A phenylalanine stood out at the binding site on the target, a cytidylate kinase from Peptoniphilaceae, as an aromatic side chain among charged neighbors. The starting minibinder had 81 residues and met this site with two helices and a C-terminal tail. Every structure and binding outcome described here came from prediction, and none from measurement.

Target sequence: MLGNANVSNDVIYTIDREHGTGAFEIASILGKKLNIEVYDEDIIELKTLESQVDPSNVKKDDTFLQGTVYDLYRENYSYSQEDITSNDAQFLANSKTIRDLAKKGSCIMMGKCTNYVLSTGKIFNVFLTAPEEYRLEKIKNRYKYDNAKAKNEVQKIDARRRNHYQKYTTGQWGYSSDYDITIDVSKFSVQDVANIILRASELKKY

Starting binder sequence: MLEKIMKIISRIYAADGADPYERRGALKLGIKAMKEILAAKGDKKKINAILAKFEAEVKELRKAQKEAKKNGEPSPGTSDD

Backbone model:
């Protein structure tokens, strides 16, 4: 008999992470245990792109009308530092996508300030970390990188995540009190990390 | 242009029968292609070239994914996080 038969399906999990922690594998294991979808950064971005294209306006020919409208919109918002940048518009569009996905039911969402964007309901916020040496080794092994290339990628992606989070939340990326739990994944198996998240989410007072 | 974007999205979801890592690899290629198509500003030559490149990249990714699965190796084109 499965021990999680009474687990609530209304909890939304947010998982943010340092690069090289294996966070997608952990999220996938958790999603399988709960029978819920995992929306990583890329699928959130895809769904945002889908919402910027209206499927109900499908036309029989290859017209440029909708593309032209999007191009004019982008050009109007990207010309100066004093204008609303395309990054700000993208954050607002991503935020709408995140809230819309949350309304559909329990799921796991990765990154994109989801712990900040989701402010109501049963939300369980996770941050996954590990020592830099552990993360470098995972990236080296995954991509067959040498030390210098692995370090450059880890630093670039962590900086991108940090800068995005701090710009739009005004908080500190990875600050422990912004999350319900922070886990050093180098201390556990990926199965155990998923089980810790699951059990902690059952114990949290929402 | 809309039809070509929807074809890319449909191809990404058609990979849905694969494990999460295989689907994720195709997703990354699709997002790249969609961003390039939007940046092409309706240039049909550029859009057709981007779509052809995307289709070739998906084909090569699928071939590499089959090889990796056969060898017990991680799915190419994705990260663990």
């Amino acid at each position: 008999m499965l021990g999680n038969a009474n687990v609530s399906n209304d909890v939304i999990y947010t998982i943010d992470r340092e690069h090289g922690t294996g966070a997608f594998e952990i999220a996938s294991i958790l999603g399988k245990k709960l029978n819920i979808e995992v929306y990583d950064e890329d699928i959130i971005e895809l769904k945002t792109l889908e919402s910027q294209v209206d499927p109900s306006n499908v036309k029989k020919d290859d017209t440029f009308l909708q593309g032209t409208v999007y191009d004019l919109y982008r050009e109007n918002y990207s010309y100066s530092q004093e204008d609303i940048t395309s990054n700000d518009a993208q954050f607002l569009a991503n935020s709408k996508t995140i809230r819309d996905l949350a309304k559909k039911g329990s799921c796991i969402m990765m990154g994109k300030c989801t712990n900040y964007v989701l402010s109501t309901g049963k939300i369980f916020n996770v941050f996954l970390t590990a020592p830099e040496e552990y993360r470098l080794e995972k990236i080296k092994n995954r991509y067959k990188y040498d030390n210098a290339k692995a370090k450059n990628e880890v630093q670039k992606i962590d900086a991108r995540r940090r800068n995005h989070y701090q710009k739009y939340t005004t908080g500190q990326w990875g600050y422990s009190s912004d999350y319900d739990i922070t886990i050093d994944v180098s201390k556990f198996s990926v199965q155990d990390v998923a089980n810790i998240i699951l059990r902690a989410s059952e114990l949290k007072k929402y | 242009m809309l039809e070509k974007i929807m074809k890319i999205i449909s191809r990404i979801y058609a990979a849905d029968g694969a494990d999460p890592y295989e689907r994720r690899g195709a997703l990354k290629l699709g997002i790249k292609a969609m961003k390039e198509i939007l940046a092409a500003k309706g240039d049909k030559k550029k859009i057709n070239a981007i779509l052809a490149k995307f289709e070739a990249e998906v084909k090569e990714l699928r071939k590499a994914q089959k090889e990796a699965k056969k060898n017990g190796e991680p799915s190419p084109g994705t990260s663990d996080d």

Each mutant was built from and compared with the reference, the best design up to that point.

The first mutant, Y21R+E22D, altered the binder's second helix, where Tyr21 lay against target Phe24 and Glu22 made no lasting contact. The pair was predicted to strengthen binding and became the reference. The pose shifted, and Arg21 kept the Phe24 contact while forming a salt bridge with target Glu25, despite the nearby positive charge of target Arg142. Asp22 stayed off the target. A cation may suit the neighborhood of Glu25, but the two mutations were not separated.

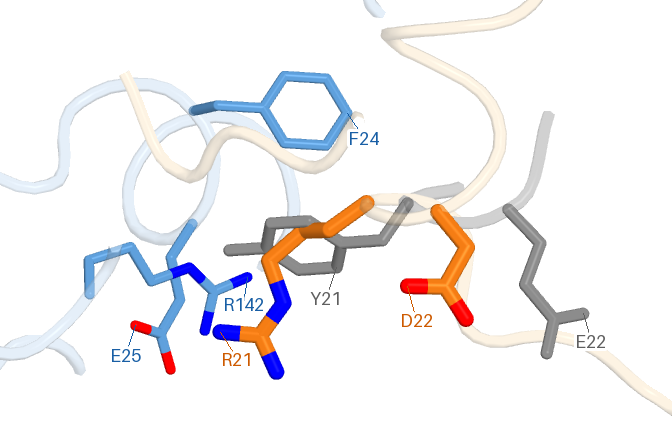
Y21R+E22D near target Phe24, Glu25 and Arg142, with old side chains in gray, new ones in orange and target residues in blue. Here and below, any dashes link polar atoms that lie close in one sampled model; the text follows the consensus of the predictions, so the two can differ.

M34L replaced a second-helix methionine that rested on target Leu46, Leu49 and Glu50. It was expected to hurt and was dropped. Leucine retained both hydrophobic partners but lost Glu50, suggesting that the longer, more flexible methionine covered this surface better.

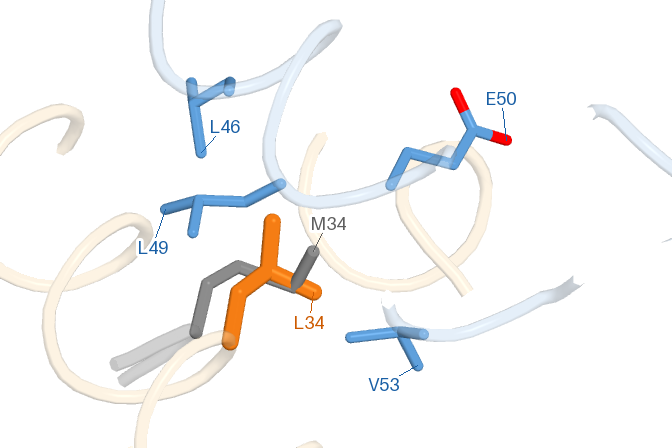
M34L beside target Leu46, Leu49, Glu50 and Val53.

In the tail, T78F removed a threonine that hydrogen-bonded to target Arg142 and made a backbone hydrogen bond with target Tyr143. The change was computed to be unfavorable and was not kept. The binder shifted, and phenylalanine only grazed those residues, probably because a bulky ring without a hydroxyl could not reproduce the polar attachment.

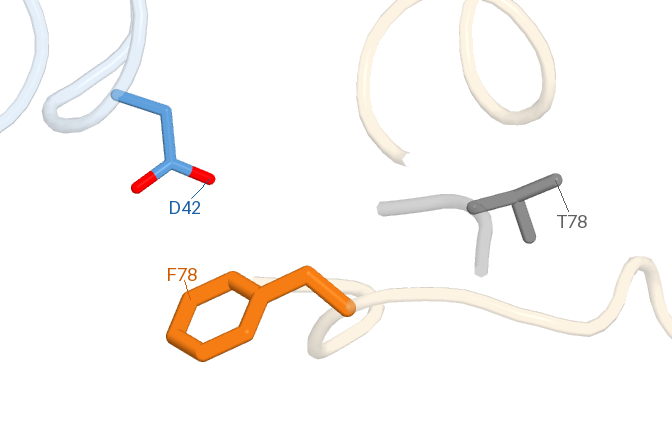
T78F with target Asp42, the old binder superimposed on the new pose.

L2D changed a first-helix leucine in contact with target Leu46, Lys47 and Glu50. Binding was predicted to weaken greatly, and the reference stood. No reliable pose emerged. Aspartate would plausibly give up hydrophobic contact with Leu46 while bringing a negative charge close to Glu50.

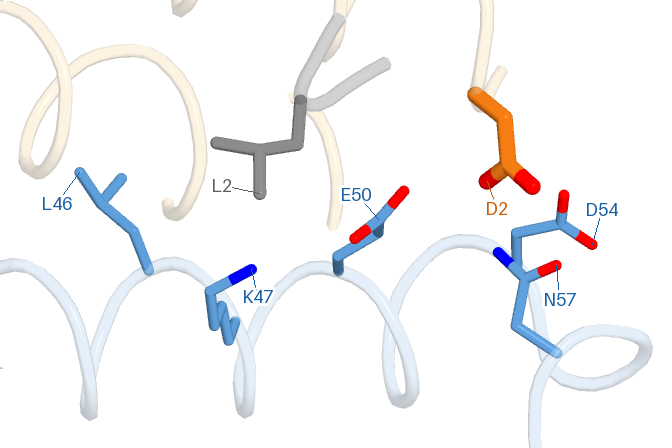
L2D, superimposed on the earlier pose, near target Leu46, Lys47 and Glu50.

K35R exchanged a second-helix lysine that leaned on target Leu49. This mutation was expected to help and was carried forward. Arginine preserved that contact and restored a salt bridge to target Glu45 that had disappeared with the first mutant. Its longer reach and broad guanidinium group likely made the carboxylate easier to engage.

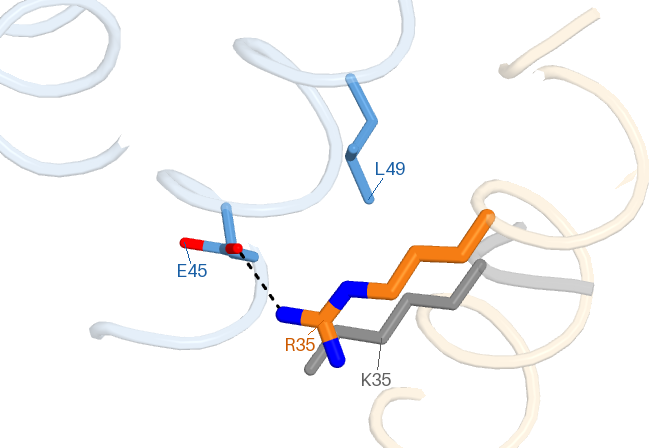
K35R with target Glu45 and Leu49.

I37F+D80N combined a second-helix mutation with one in the tail. Ile37 had touched target Val53, while Asp80 lay against target Gly22 and hydrogen-bonded to the backbone from Ala23 to Glu25. The pair was predicted to be highly damaging and was discarded. Without a dependable pose, crowding by the phenylalanine could not be distinguished from disruption of the tail's hydrogen bonds.

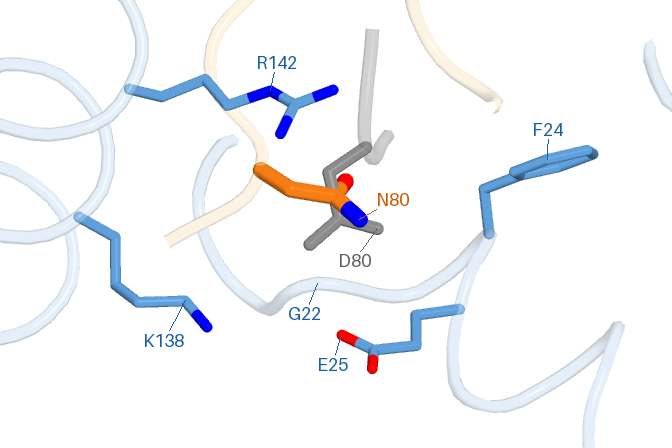
D80N, superimposed on the earlier pose, near target Gly22, Phe24, Glu25 and Arg142.

In R35E+P74G, the residues replaced were Arg35, which paired with target Glu45 and touched Leu49, and the tail's Pro74, which sat against target Tyr143 and Lys144. This mutant was computed to be strongly unfavorable and was set aside. Its placement on the target was uncertain. Repulsion from Glu45 and a floppier tail were both plausible causes, though neither was isolated.

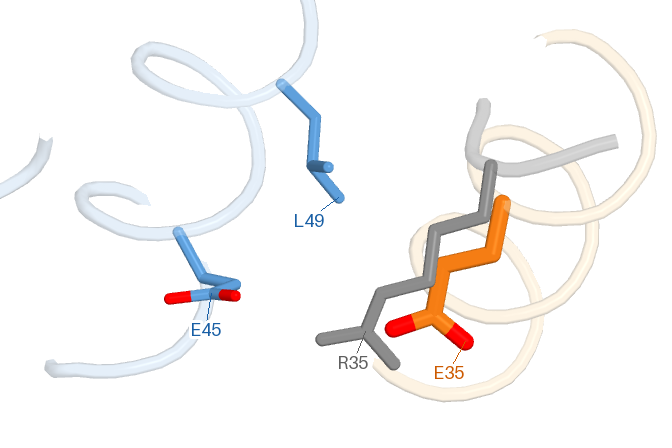
R35E beside target Glu45 and Leu49.

M6I altered a first-helix methionine that only brushed target Leu46. A large loss of binding was predicted, leaving the reference in place. Isoleucine made no persistent target contact, and binder Arg24 no longer packed against target Asp40. These small differences did not explain so large an effect.

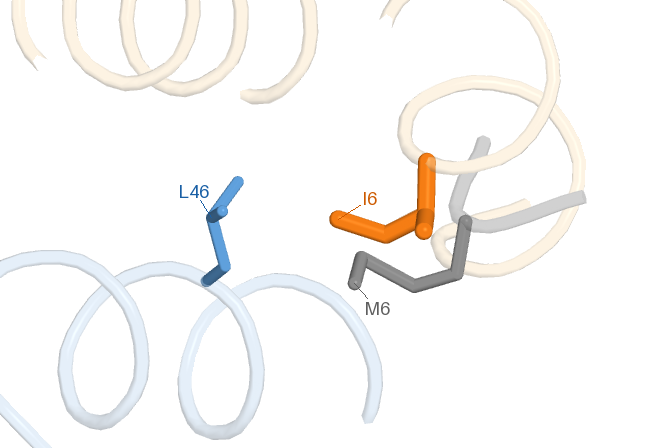
M6I near target Leu46.

I31V shortened a second-helix side chain nestled against target Asp42, Glu45 and Leu46. It was predicted to be advantageous and joined the reference. Valine kept the same partners. Elsewhere, binder Met1 and Leu2 gained backbone hydrogen bonds with target Glu50, while binder Leu27 lost contact with Asp42 and Leu46. The smaller side chain may have let the helices settle differently.

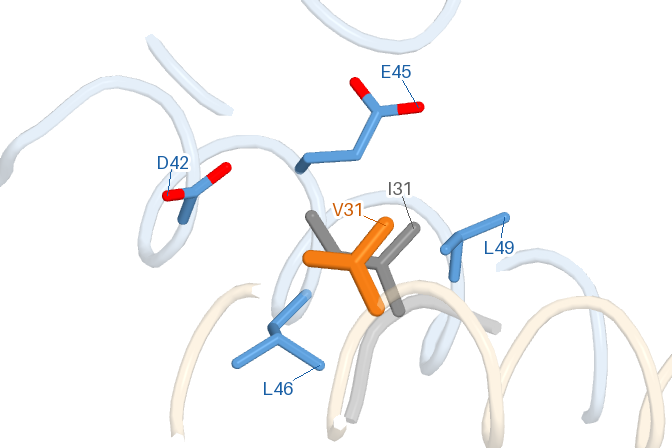
I31V among target Asp42, Glu45, Leu46 and Leu49.

R21K replaced the arginine that lay on target Phe24 and paired with Glu25, close to Arg142. The swap was predicted to be tolerated, with no clear gain, so arginine was retained. Lysine still touched Phe24 but lost both the salt bridge and the close approach to Arg142. The lost attraction and relieved repulsion may have canceled, or the bridge may have contributed little.

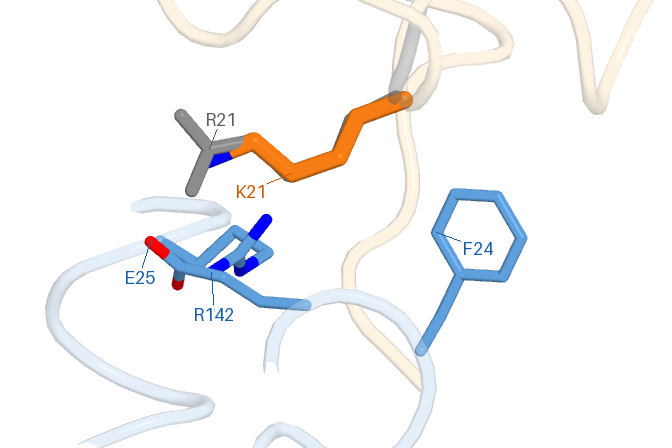
R21K with target Phe24, Glu25 and Arg142.

D81A trimmed the binder's last residue, which formed salt bridges with target Arg17 and Arg161 and a hydrogen bond with His19. It was expected to hurt severely and was rejected. Alanine kept only a backbone hydrogen bond to Arg17, and binder Thr78 and Asp80 lost hydrogen bonds too. The aspartate's carboxylate therefore appeared to anchor the tail in this basic pocket.

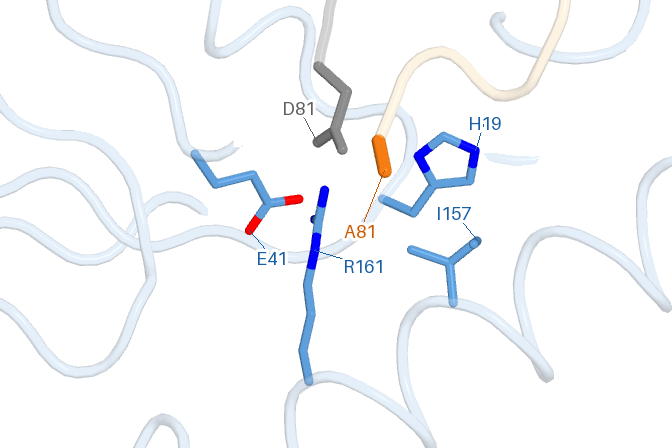
D81A with target His19, Glu41, Ile157 and Arg161, the old binder superimposed on the new pose.

G25P was made at a second-helix glycine with no regular target contact. Predicted binding weakened, and glycine stayed. Proline also remained off the target, but binder Arg21 lost its salt bridge and the tail's hydrogen bonds rearranged. Because proline lacks a backbone NH, it may have distorted the helix.

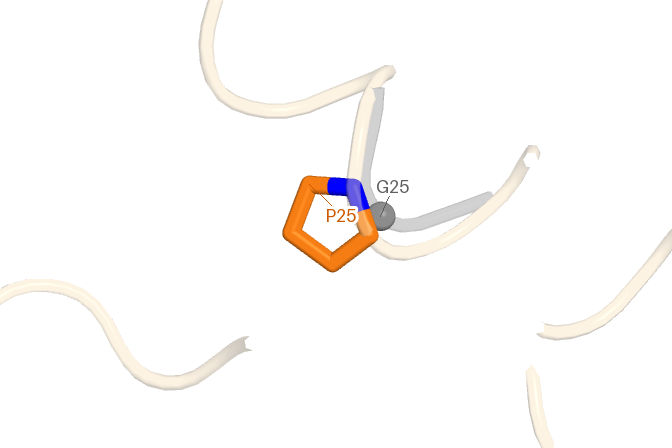
G25P, with no target residue near enough to be drawn.

E73D shortened a tail glutamate that had no stable partner on the target. The effect was computed to be neutral, and the mutation was not adopted. Aspartate formed a salt bridge with target Lys144, but such a pair between flexible loops, probably exposed to water, may be worth little.

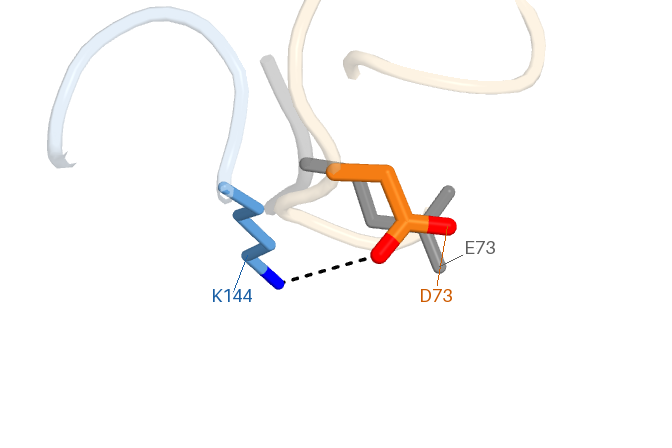
E73D beside target Lys144.

G30Y enlarged a second-helix glycine that made only marginal contact with target Leu46. It was predicted to weaken binding sharply and went no further. The mutant yielded no trustworthy pose, possibly because the ring had no room at the interface or between the binder's own helices.

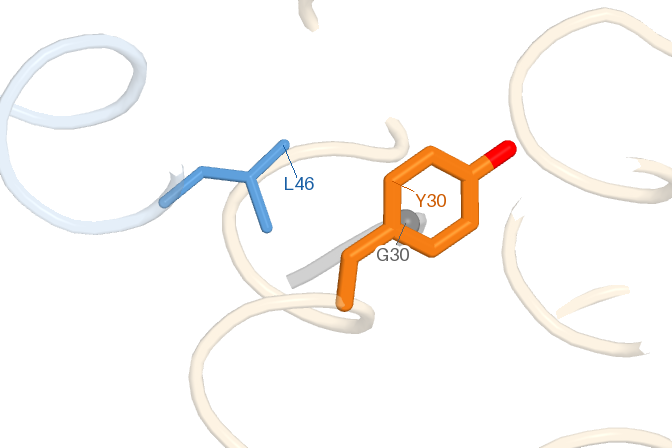
G30Y near target Leu46.

L27I changed the branching of a second-helix leucine touching target Ile43. Binding was expected to stay about the same, so leucine remained. Isoleucine held on to Ile43 and also reached target Asp42, as did binder Lys28. Either aliphatic shape seemed to suit this spot.

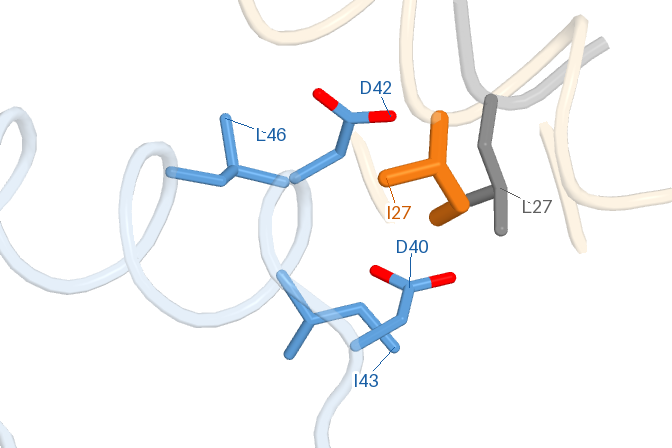
L27I among target Asp40, Asp42, Ile43 and Leu46.

D81Q put a neutral amide in place of the terminal aspartate that engaged target Arg17, His19 and Arg161. The mutation was computed to be very unfavorable and was not retained. Glutamine lost those partners and merely skimmed target Ile157, while binder Thr78 and Asp80 again lost hydrogen bonds. Taken with D81A, this suggested that the pocket needed a short, charged side chain, and that polarity alone was insufficient.

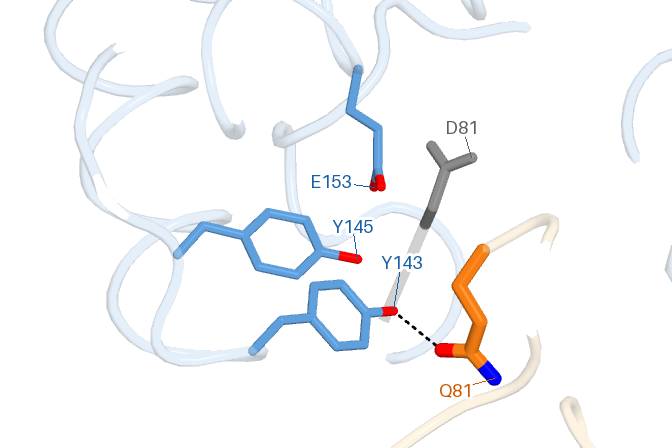
D81Q with target Tyr143, Tyr145 and Glu153, the old binder superimposed on the new pose.

The best design overall carried Y21R+E22D+I31V+K35R. It was predicted to bind far better than the starting design, and its interface was modelled with confidence.

Final binder sequence: MLEKIMKIISRIYAADGADPRDRRGALKLGVKAMREILAAKGDKKKINAILAKFEAEVKELRKAQKEAKKNGEPSPGTSDD

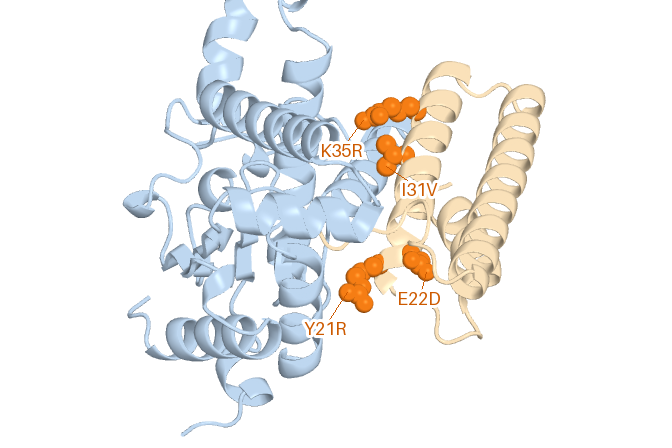
The final complex, with the target in pale blue, the binder in pale orange and side chains that differ from the start as orange spheres.

The predictions favored a binder that matched the target's basic pocket, acidic side chains and hydrophobic strip together. In the tail, they favored aspartate at position 81 for target Arg17, His19 and Arg161, and a small hydrogen-bonding threonine at 78 for Arg142, with Asp80 held against the target backbone. Along the second helix, arginine or lysine at 21 suited target Phe24, and arginine at 35 suited Glu45. Binder Arg24 and Lys28 paired with target Asp40 and Asp42, although neither was varied. The strip formed by target Ile43, Leu46 and Leu49 was best served by leucine at binder position 2, leucine or isoleucine at 27, a compact valine at 31 and methionine at 34. The models argued against removing the charge at 81, placing an acid at 2, adding an aromatic ring at 30 or 78, or introducing proline at 25. They also favored keeping Met6, despite its minimal contact with the target.